# Tuning an antibody Fv against sporulation protein YqfC

The starting design is an antibody Fv modelled against sporulation protein YqfC from a Syntrophomonadaceae bacterium, resting mostly on the target's strands. All structures and binding effects here are computed rather than measured, so they may be mistaken.

Target sequence, possibly a single domain: MPRNPGDKIEKLMGDMLDLPKDLVLELPRLIIIGNKELYLQNHKGIIDYSHELIRINLVRGYLEVQGESLQIRTIIPDEITIAGKISGVKFIE

Starting Fv: VH: QVQLQESGPGLVKPSETLSLTCSVSGGSINSNVWTWIRQPPGKGLEWVGYIISGGFTLYNPSLKSRITISVAPSKNHFSLELTSMTAADTAVYYCARGPDSSPFSLAYWGQGTLVTVSS VL: DIVMTQSPVSLPVTPGEPASISCNSSQSLLGFDDDNLLDWYLQKPGQSPKLMIYLASNRAFGVPDRFSGSGSGTDFTLKISRVEAEDVGVYYCMQEIDPPLTFGPGTRVDIK

The predicted pose of the binder on its target:
């Protein structure tokens, strides 16, 4: 498995699979795997972090992730990965 | 390669405020988790607190009312202020961060700076 | 707060011998995806701490394969298969599951 979150996304998508529908570099790209892992690209930083709630700034508004046992697994300049029992994901403007 | 270096006064009078700065090179202060740890001479390690990209801070409850951790993005620094210093606060102060793939596993440490509180 | 304990307090060793250090937590360190959120640090005399093992069993970059970590839940072990002179110092475990992040009291490893 690749170590960078960006490499993981490319590998999960495969060689000829659909690219993300949004190719605009400034827009957030969100991938959720089941209700257990969340990958967010083009974020603008963490606002709040707890095991029950994570809020992440976006170019417009923020993303709110609700759940249980939420843990930030990686943070790189343009990508965050979160693991846990995800119960809700909301874009707030 | 990420490098961290603490700077600040080595001597602080009782009741005064400690102000330390951690200079960061080889990485942006605007990402990852940036942590302060302290170690009284001859004793163990104590987590002081951290700041996460975006400005979220979390502090050790035993020190919470006295701590402020902040970033200076233009200088690629982060800072610790600790108010109302006492002899119990004499320690080596370290700044640290983890690698991208495990941001709370502190792989990068500064050299540490000894802060002595003396009357 | 999660209380971390370590044993032994002091561990004199002869180079070439194995060494084993225990760390116990007052609460389970098992995370959501079955990772154990425990890290090990070595502080050599006069130096900053160095990350040796993260998430209970992963060797940090540049750490020799004679170091290994194991355990789950509340009981963890750091092993050195053959101690070398450069391995002396104080070993600390740290939990990263719940703030405040807390360290064990340390185990001093010295050449006998």
């Amino acid at each position: 498995m690749p170590r960078n979150p960006g490499d993981k996304i490319e590998k999960l998508m495969g060689d000829m699979l659909d690219l993300p529908k949004d190719l605009v570099l400034e827009l957030p790209r969100l991938i959720i795997i089941g209700n257990k892992e969340l990958y967010l690209q083009n974020h603008k930083g963490i606002i709040d972090y707890s095991h029950e709630l994570i809020r992440i700034n976006l170019v417009r508004g923020y993303l709110e992730v609700q759940g249980e046992s939420l843990q930030i697994r990686t943070i790189i300049p343009d990508e965050i990965t979160i693991a846990g029992k995800i119960s809700g994901v909301k874009f707030i403007e | 390669q990420v490098q961290l270096q603490e700077s600040g006064p080595g001597l602080v009078k009782p009741s005064e405020t400690l102000s330390l700065t951690c200079s960061v090179s080889g990485g942006s202060i605007n990402s990852n988790v940036w942590t302060w740890i302290r170690q009284p001479p001859g004793k163990g390690l104590e987590w002081v607190g951290y700041i996460i990209s975006g400005g979220f801070t979390l502090y050790n409850p035993s020190l919470k009312s006295r701590i402020t951790i902040s970033v200076a993005p233009s200088k690629n620094h982060f800072s610790l202020e600790l108010t109302s210093m006492t002899a119990a606060d004499t320690a080596v102060y370290y700044c640290a961060r983890g690698p991208d793939s495990s941001p709370f596993s502190l792989a990068y440490w500064g050299q540490g700076t000894l802060v002595t509180v003396s009357s | 707060d999660i209380v971390m304990t370590q044993s032994p307090v002091s561990l004199p060793v002869t180079p070439g011998e194995p060494a084993s250090i225990s760390c116990n937590s007052s609460q389970s360190l098992l995370g959501f995806d079955d990772d154990n959120l425990l890290d090990w640090y070595l502080q050599k005399p006069g130096q900053s701490p160095k990350l040796m093992i993260y998430l209970a069993s992963n060797r940090a970059f540049g750490v020799p394969d004679r170091f290994s970590g194991s355990g789950s839940g509340t009981d963890f072990t750091l092993k050195i298969s053959r101690v070398e002179a450069e391995d002396v110092g104080v070993y600390y475990c740290m939990q990263e599951i719940d703030p405040p992040l807390t360290f064990g009291p340390g185990t001093r490893v010295d050449i006998k």

Numbering is sequential along each chain. Binder residues are marked HC (heavy chain) or LC (light chain), and unmarked residues belong to the target.

In CDR-H2, HC I52 packs against I46, HC S53 makes a backbone hydrogen bond with that same residue, and HC F56 lies across I47, D48 and Y49. In CDR-H3, HC D100 pairs backbones with I75 and touches I76, HC P103 rests on I75, and HC F104 meets Y49. In CDR-L1, LC F32 covers K36, S69, G84 and K85, while LC D33 forms a salt bridge with R73. In CDR-L3, LC I97 and LC D98 hydrogen-bond to H51. This Fv is the initial working design, the best so far, from which each mutant is made.

## Mutant 1

With the working design as the baseline, LC F32L lowers predicted affinity for the target. The phenylalanine covers K36, S69, G84 and K85, whereas the leucine mutant has no reliable pose. A flat ring plausibly fits over glycine and the lysine stems better than a branched chain.

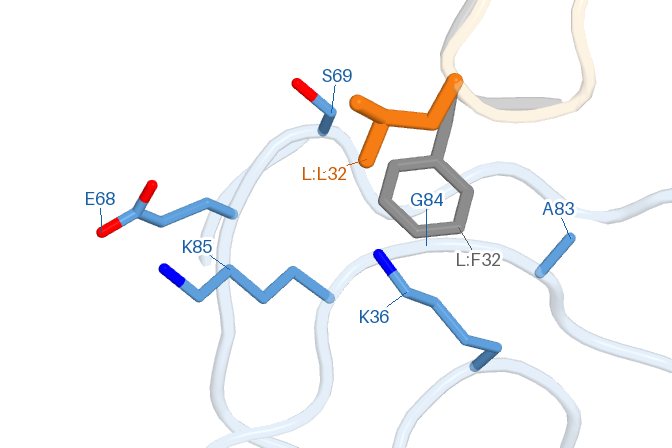
LC F32L near K36, S69, G84 and K85, with the old side chain gray, the new one orange and target residues blue. Throughout, dashed lines are the polar contacts of just the one model drawn; the text counts only contacts that most of the models share.

## Mutant 2

For the mutant combining HC N32E, HC I52T, HC F56G and HC D100Y, predicted binding deteriorates sharply. Its placement is uncertain. Stripping hydrophobic surface from the CDR-H2 contacts with I46 through Y49 could be costly, but the changes near I75 and I76 may also contribute.

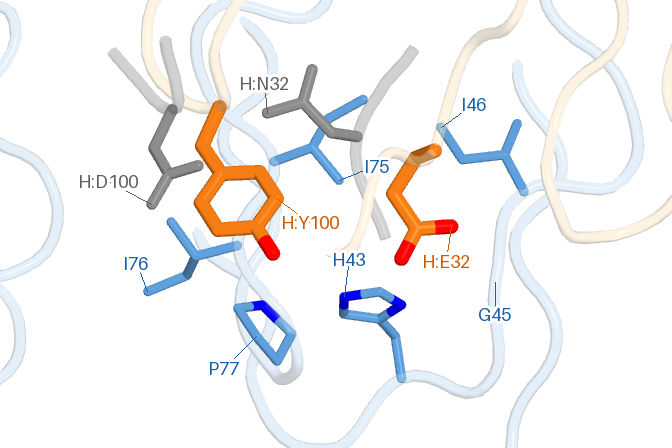
HC D100Y and HC N32E near I75, I76 and P77.

## Mutant 3

Assessed alone, HC F56L is predicted to bind less strongly than the working design. The original ring spans I47, D48 and Y49, and the model cannot settle on a pose without it. Leucine is also greasy, so shape seems to matter here.

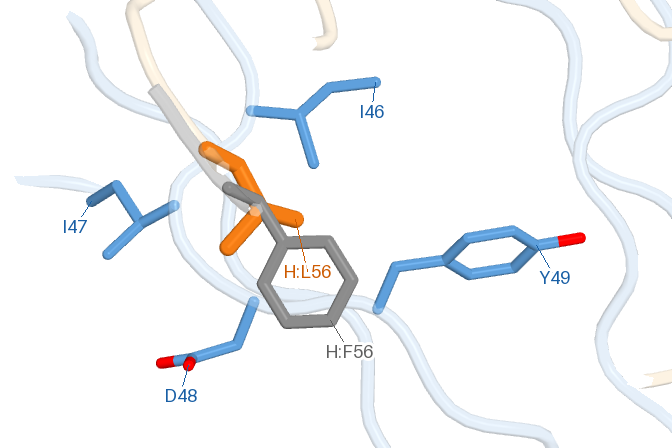
HC F56L beside I46, I47, D48 and Y49.

## Mutant 4

As for HC F56L, HC P103Y, LC G31T and LC D33I together, the binder is expected to end up binding much worse. No dependable pose emerges. Besides repeating the unfavorable leucine, this set adds bulk beside I75 and removes the charge that pairs with R73.

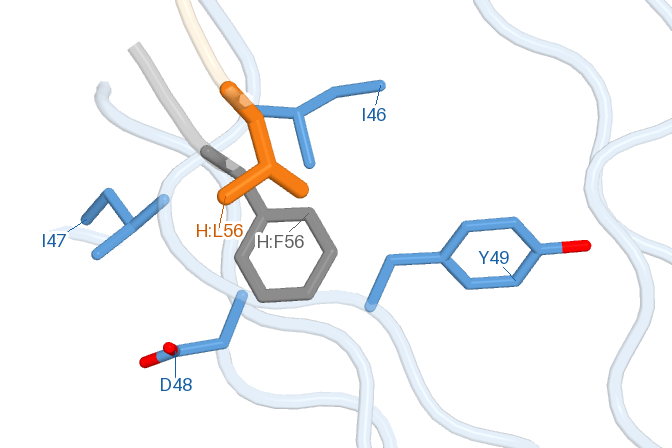
HC F56L, one of this mutant's changes, near I47, D48 and Y49.

## Mutant 5

Introducing HC S53T, HC P103L, LC F32T and LC I97Q is predicted to lower binding substantially. The original residues contact I46, I75, the K36 patch and H51, respectively, and the mutant's docking is unresolved. Losing the CDR-L1 ring is one suspect among several.

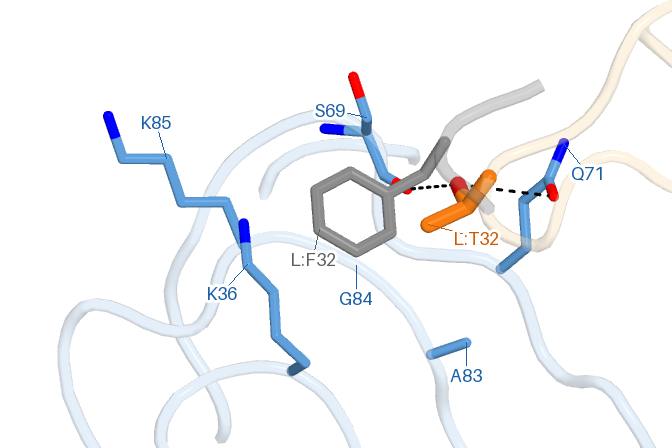
LC F32T near K36, S69, G84 and K85.

## Mutant 6

The modelled grip of HC P103E on the target loosens drastically. Proline sits against I75, while glutamate yields no trustworthy complex. Despite nearby R73, a longer, charged side chain probably fits poorly against this strand, where it would have to shed water.

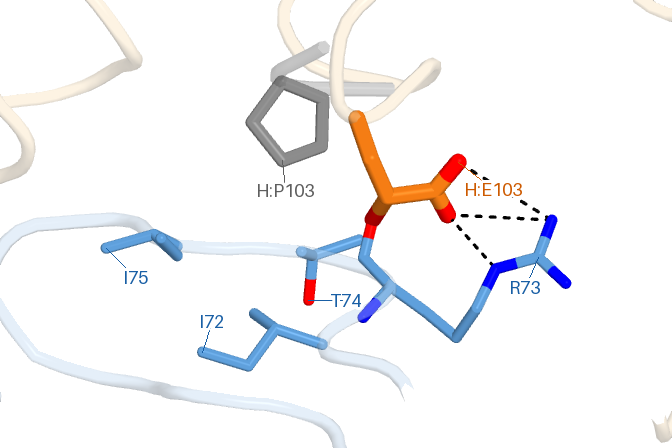
HC P103E beside I72, R73, T74 and I75.

## Mutant 7

Relative to the working design, HC S31R, HC P103S, LC G31D and LC I97L greatly lower predicted affinity. New charges arrive at positions that only graze I76, P77 and Q71, and the residues contacting I75 and H51 change too. Without a credible pose, the cause stays open.

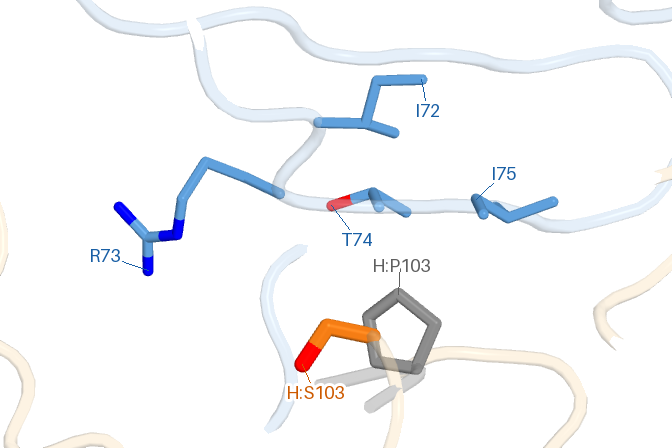
HC P103S near R73, T74 and I75.

## Mutant 8

For LC F32Y, binding to the target probably improves. Tyrosine keeps the packing against K36, S69, G84 and K85, and neighboring LC D33 gains contact with A83. The added hydroxyl may suit these polar surroundings, although no hydrogen bond from it appears. This mutant becomes the working design.

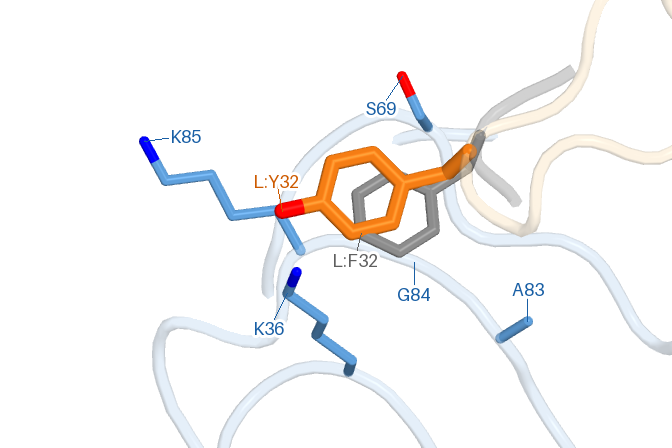
LC F32Y with K36, S69, A83, G84 and K85.

## Mutant 9

When HC I52L is assessed, it is predicted to bind about as strongly as the working design. Both isomers nestle against I46 and Y49, suggesting that this hydrophobic spot tolerates either branching pattern. The working design keeps isoleucine.

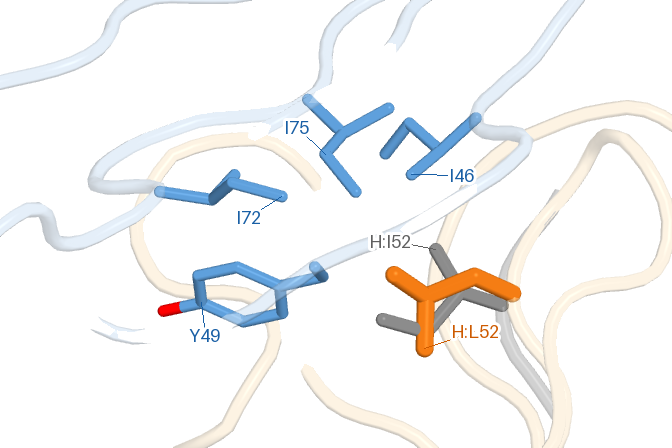
HC I52L near I46 and Y49.

## Mutant 10

With HC F56S, LC G31S, LC Y32F and LC I97L, the binder ends up binding far worse in the prediction. HC S56 hydrogen-bonds to the I47 backbone but gives up the ring's packing along I46 through Y49. LC F32 undoes the earlier gain and loses S69. LC S31 brushes R73, and the LC L97 backbone bonds to Q71 as well as H51. The new polar contacts apparently cannot offset the losses.

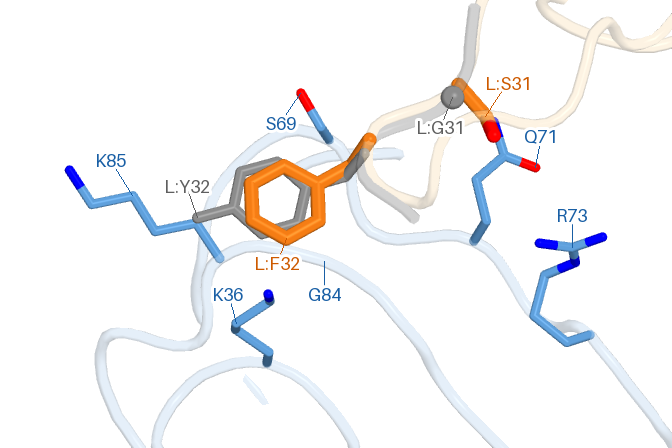
LC Y32F and LC G31S near K36, S69, R73, G84 and K85.

## Mutant 11

Introducing HC P103A should raise binding, according to the model. In the working design, proline leans on R73 and T74. Alanine keeps T74 and adds a backbone-to-backbone hydrogen bond with R73, plausibly because it has the amide hydrogen that proline lacks.

Nearby, HC N32 bonds to the I75 backbone as HC D100 lets go of it, and HC S53 gains packing on I75. LC D33 also approaches the like-charged E37, a possible cost. The alanine is carried forward.

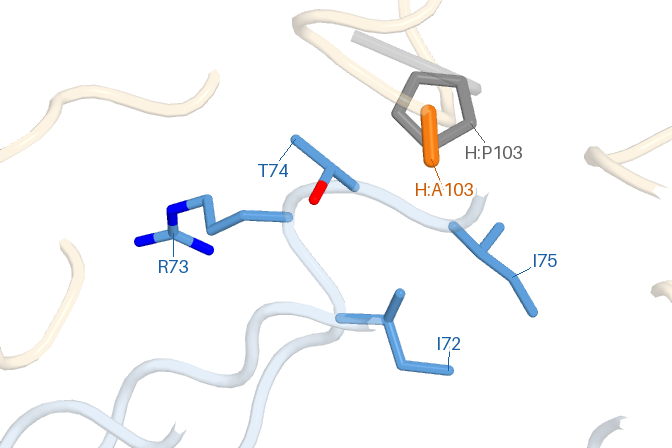
HC P103A alongside I72, R73, T74 and I75.

## Mutant 12

The computed grip of the HC S53Y, HC F56Y, HC A103T and LC Y32E mutant loosens greatly. Its binding mode is undetermined. Two small residues that pair backbones with I46 and R73 grow larger, and the ring over K36 and K85 disappears. The conservative HC F56Y cannot be judged in this company.

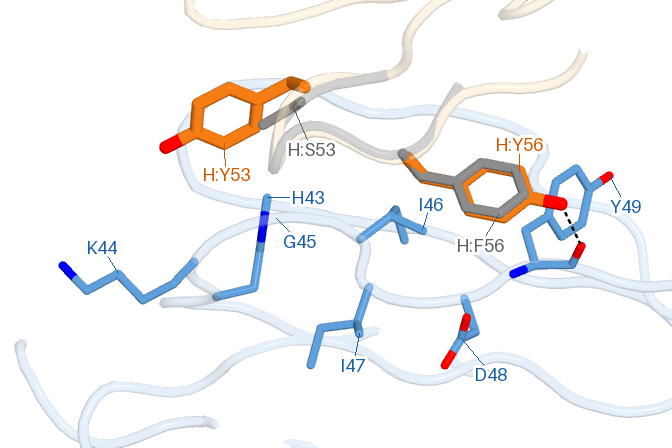
HC F56Y and HC S53Y near I46, I47, D48 and Y49.

## Mutant 13

Against the working design, HC D100Y lowers predicted affinity. Tyrosine touches I76 just as aspartate does, but HC N32 loses its hydrogen bond to I75 and HC S53 loses its packing there. The larger ring seems to disturb its neighbors without finding a new partner.

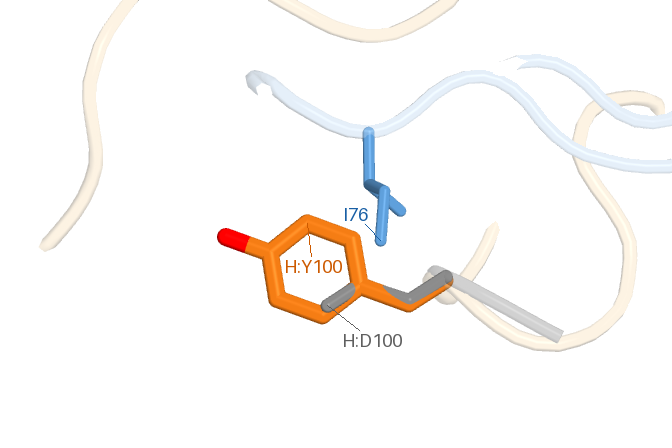
HC D100Y next to I76.

## Mutant 14

For HC S31R, HC Y50S, HC G54H and HC G55Q combined, predicted binding deteriorates severely. HC S31 originally sits against I76 and P77, HC Y50 skims Y49, and the glycines lie at the edge of the K44 to I46 loop. Replacing both glycines might strain CDR-H2, but no convincing pose is available to check.

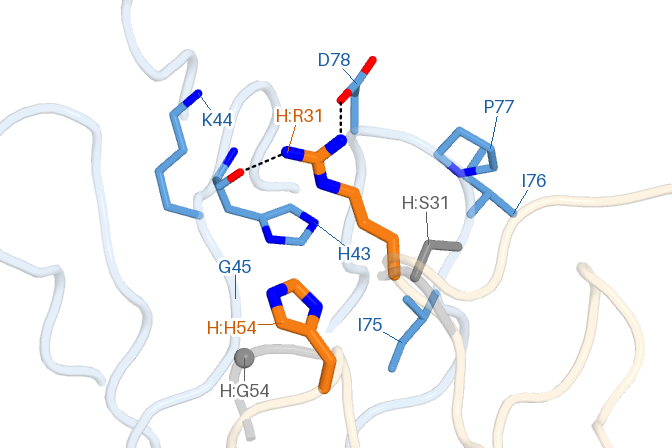
HC S31R and HC G54H near K44, G45, I76 and P77.

## Mutant 15

Assessed by itself, HC G55V is expected to bind less strongly than the working design. Like glycine, valine only grazes I46. HC S53, however, loses its backbone bond with I46 and its packing on I75, touching G45 instead. This turn may need a backbone conformation that beta-branched valine adopts poorly.

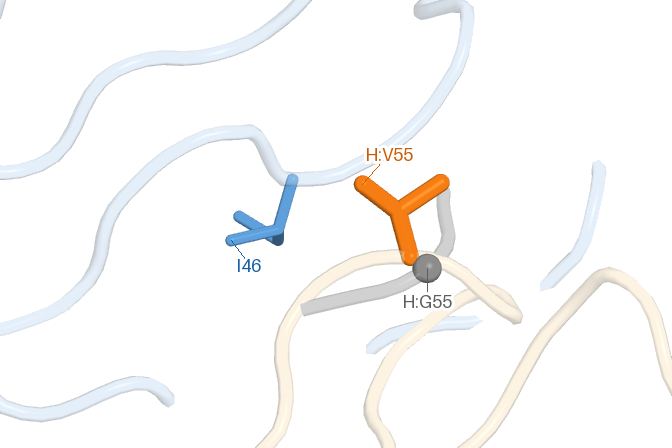
HC G55V next to I46.

## Mutant 16

As for HC S101N, the binder is predicted to bind about as well as before. Both small polar residues make only glancing contact with R73 and T74, consistent with little effect. Serine stays.

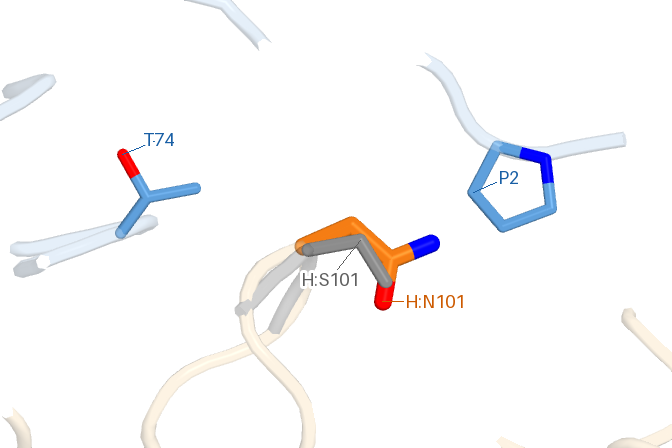
HC S101N near P2 and T74.

## Mutant 17

Introducing HC N32Y, HC I52L, HC F56H and LC G31A is predicted to raise binding. HC Y32 trades a hydrogen bond to I75 for packing against I76 and P77. HC L52 reaches Y49 as well as I46. HC H56 gives up Y49 but keeps a flat ring along I46, I47 and D48 while hydrogen-bonding to the I47 backbone. LC A31 makes no lasting contact.

Elsewhere, HC S31 bonds to the I76 backbone, HC A103 picks up I75, LC Y32 regains S69, and LC D33 moves away from E37. HC S53 loses I75, and LC L37 loses R73. No single change can take the credit, and HC I52L alone was neutral earlier. All four enter the working design.

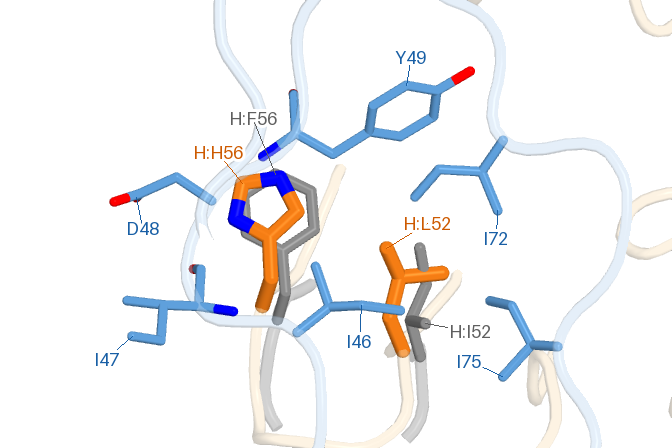
HC F56H and HC I52L near I46, I47, D48 and Y49.

## Mutant 18

The predicted grip of HC S101N, now made in the updated working design, loosens. Either residue still only skims R73 and T74, but HC A103 loses I75 and LC Y32 loses S69. Since the same change was neutral before, the cost seems to depend on background, and the local contacts do not explain it. Serine is retained.

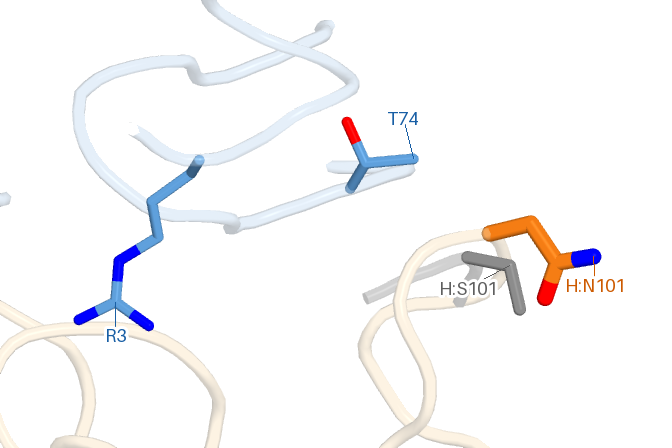
HC S101N near R3 and T74.

## What this target wants

The best design overall is mutant 17, carrying HC N32Y, HC I52L, HC F56H, HC P103A, LC G31A and LC F32Y. It is predicted to bind far better than the start, with a confidently modelled interface.

Final Fv: VH: QVQLQESGPGLVKPSETLSLTCSVSGGSINSYVWTWIRQPPGKGLEWVGYILSGGHTLYNPSLKSRITISVAPSKNHFSLELTSMTAADTAVYYCARGPDSSAFSLAYWGQGTLVTVSS VL: DIVMTQSPVSLPVTPGEPASISCNSSQSLLAYDDDNLLDWYLQKPGQSPKLMIYLASNRAFGVPDRFSGSGSGTDFTLKISRVEAEDVGVYYCMQEIDPPLTFGPGTRVDIK

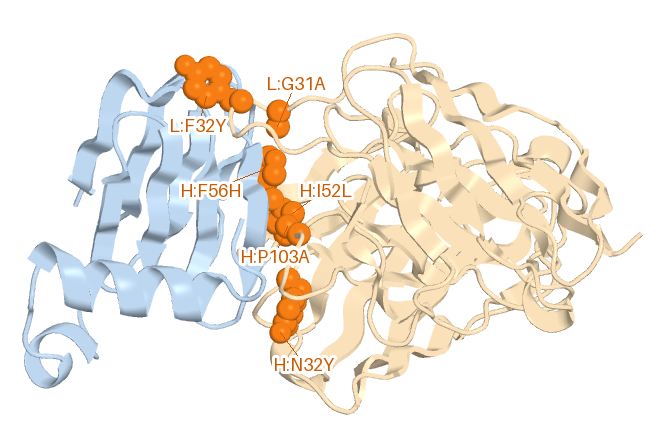
The whole final complex, with the target pale blue, the binder pale orange and side chains that differ from the start as orange spheres.

The predictions favor flat rings on shallow surfaces. Tyrosine does best at LC 32, over K36, S69, G84 and K85, and phenylalanine or histidine suits HC 56 along I46 to D48. Leucine fares worse than phenylalanine at both. Tyrosine at HC 32 covers I76 and P77, though it is supported only in combination. Isoleucine or leucine serves at HC 52 against I46 and Y49, with HC F104 alongside on Y49 and I72.

They also favor compact residues where the binder meets the target's backbone: alanine at HC 103 for R73, and serine at HC 53 for I46 and at HC 31 for I76. The final model pairs R73 with the acidic LC D33 and LC D35, and H51 with LC D98, although none of these, nor either serine, is tested alone.

The changes to avoid, on these predictions, are glutamate at HC 103, tyrosine at HC 100, valine in place of HC G55, and loss of the ring at HC 56 or LC 32. Even a mild change such as HC S101N needs rechecking once the surrounding interface shifts.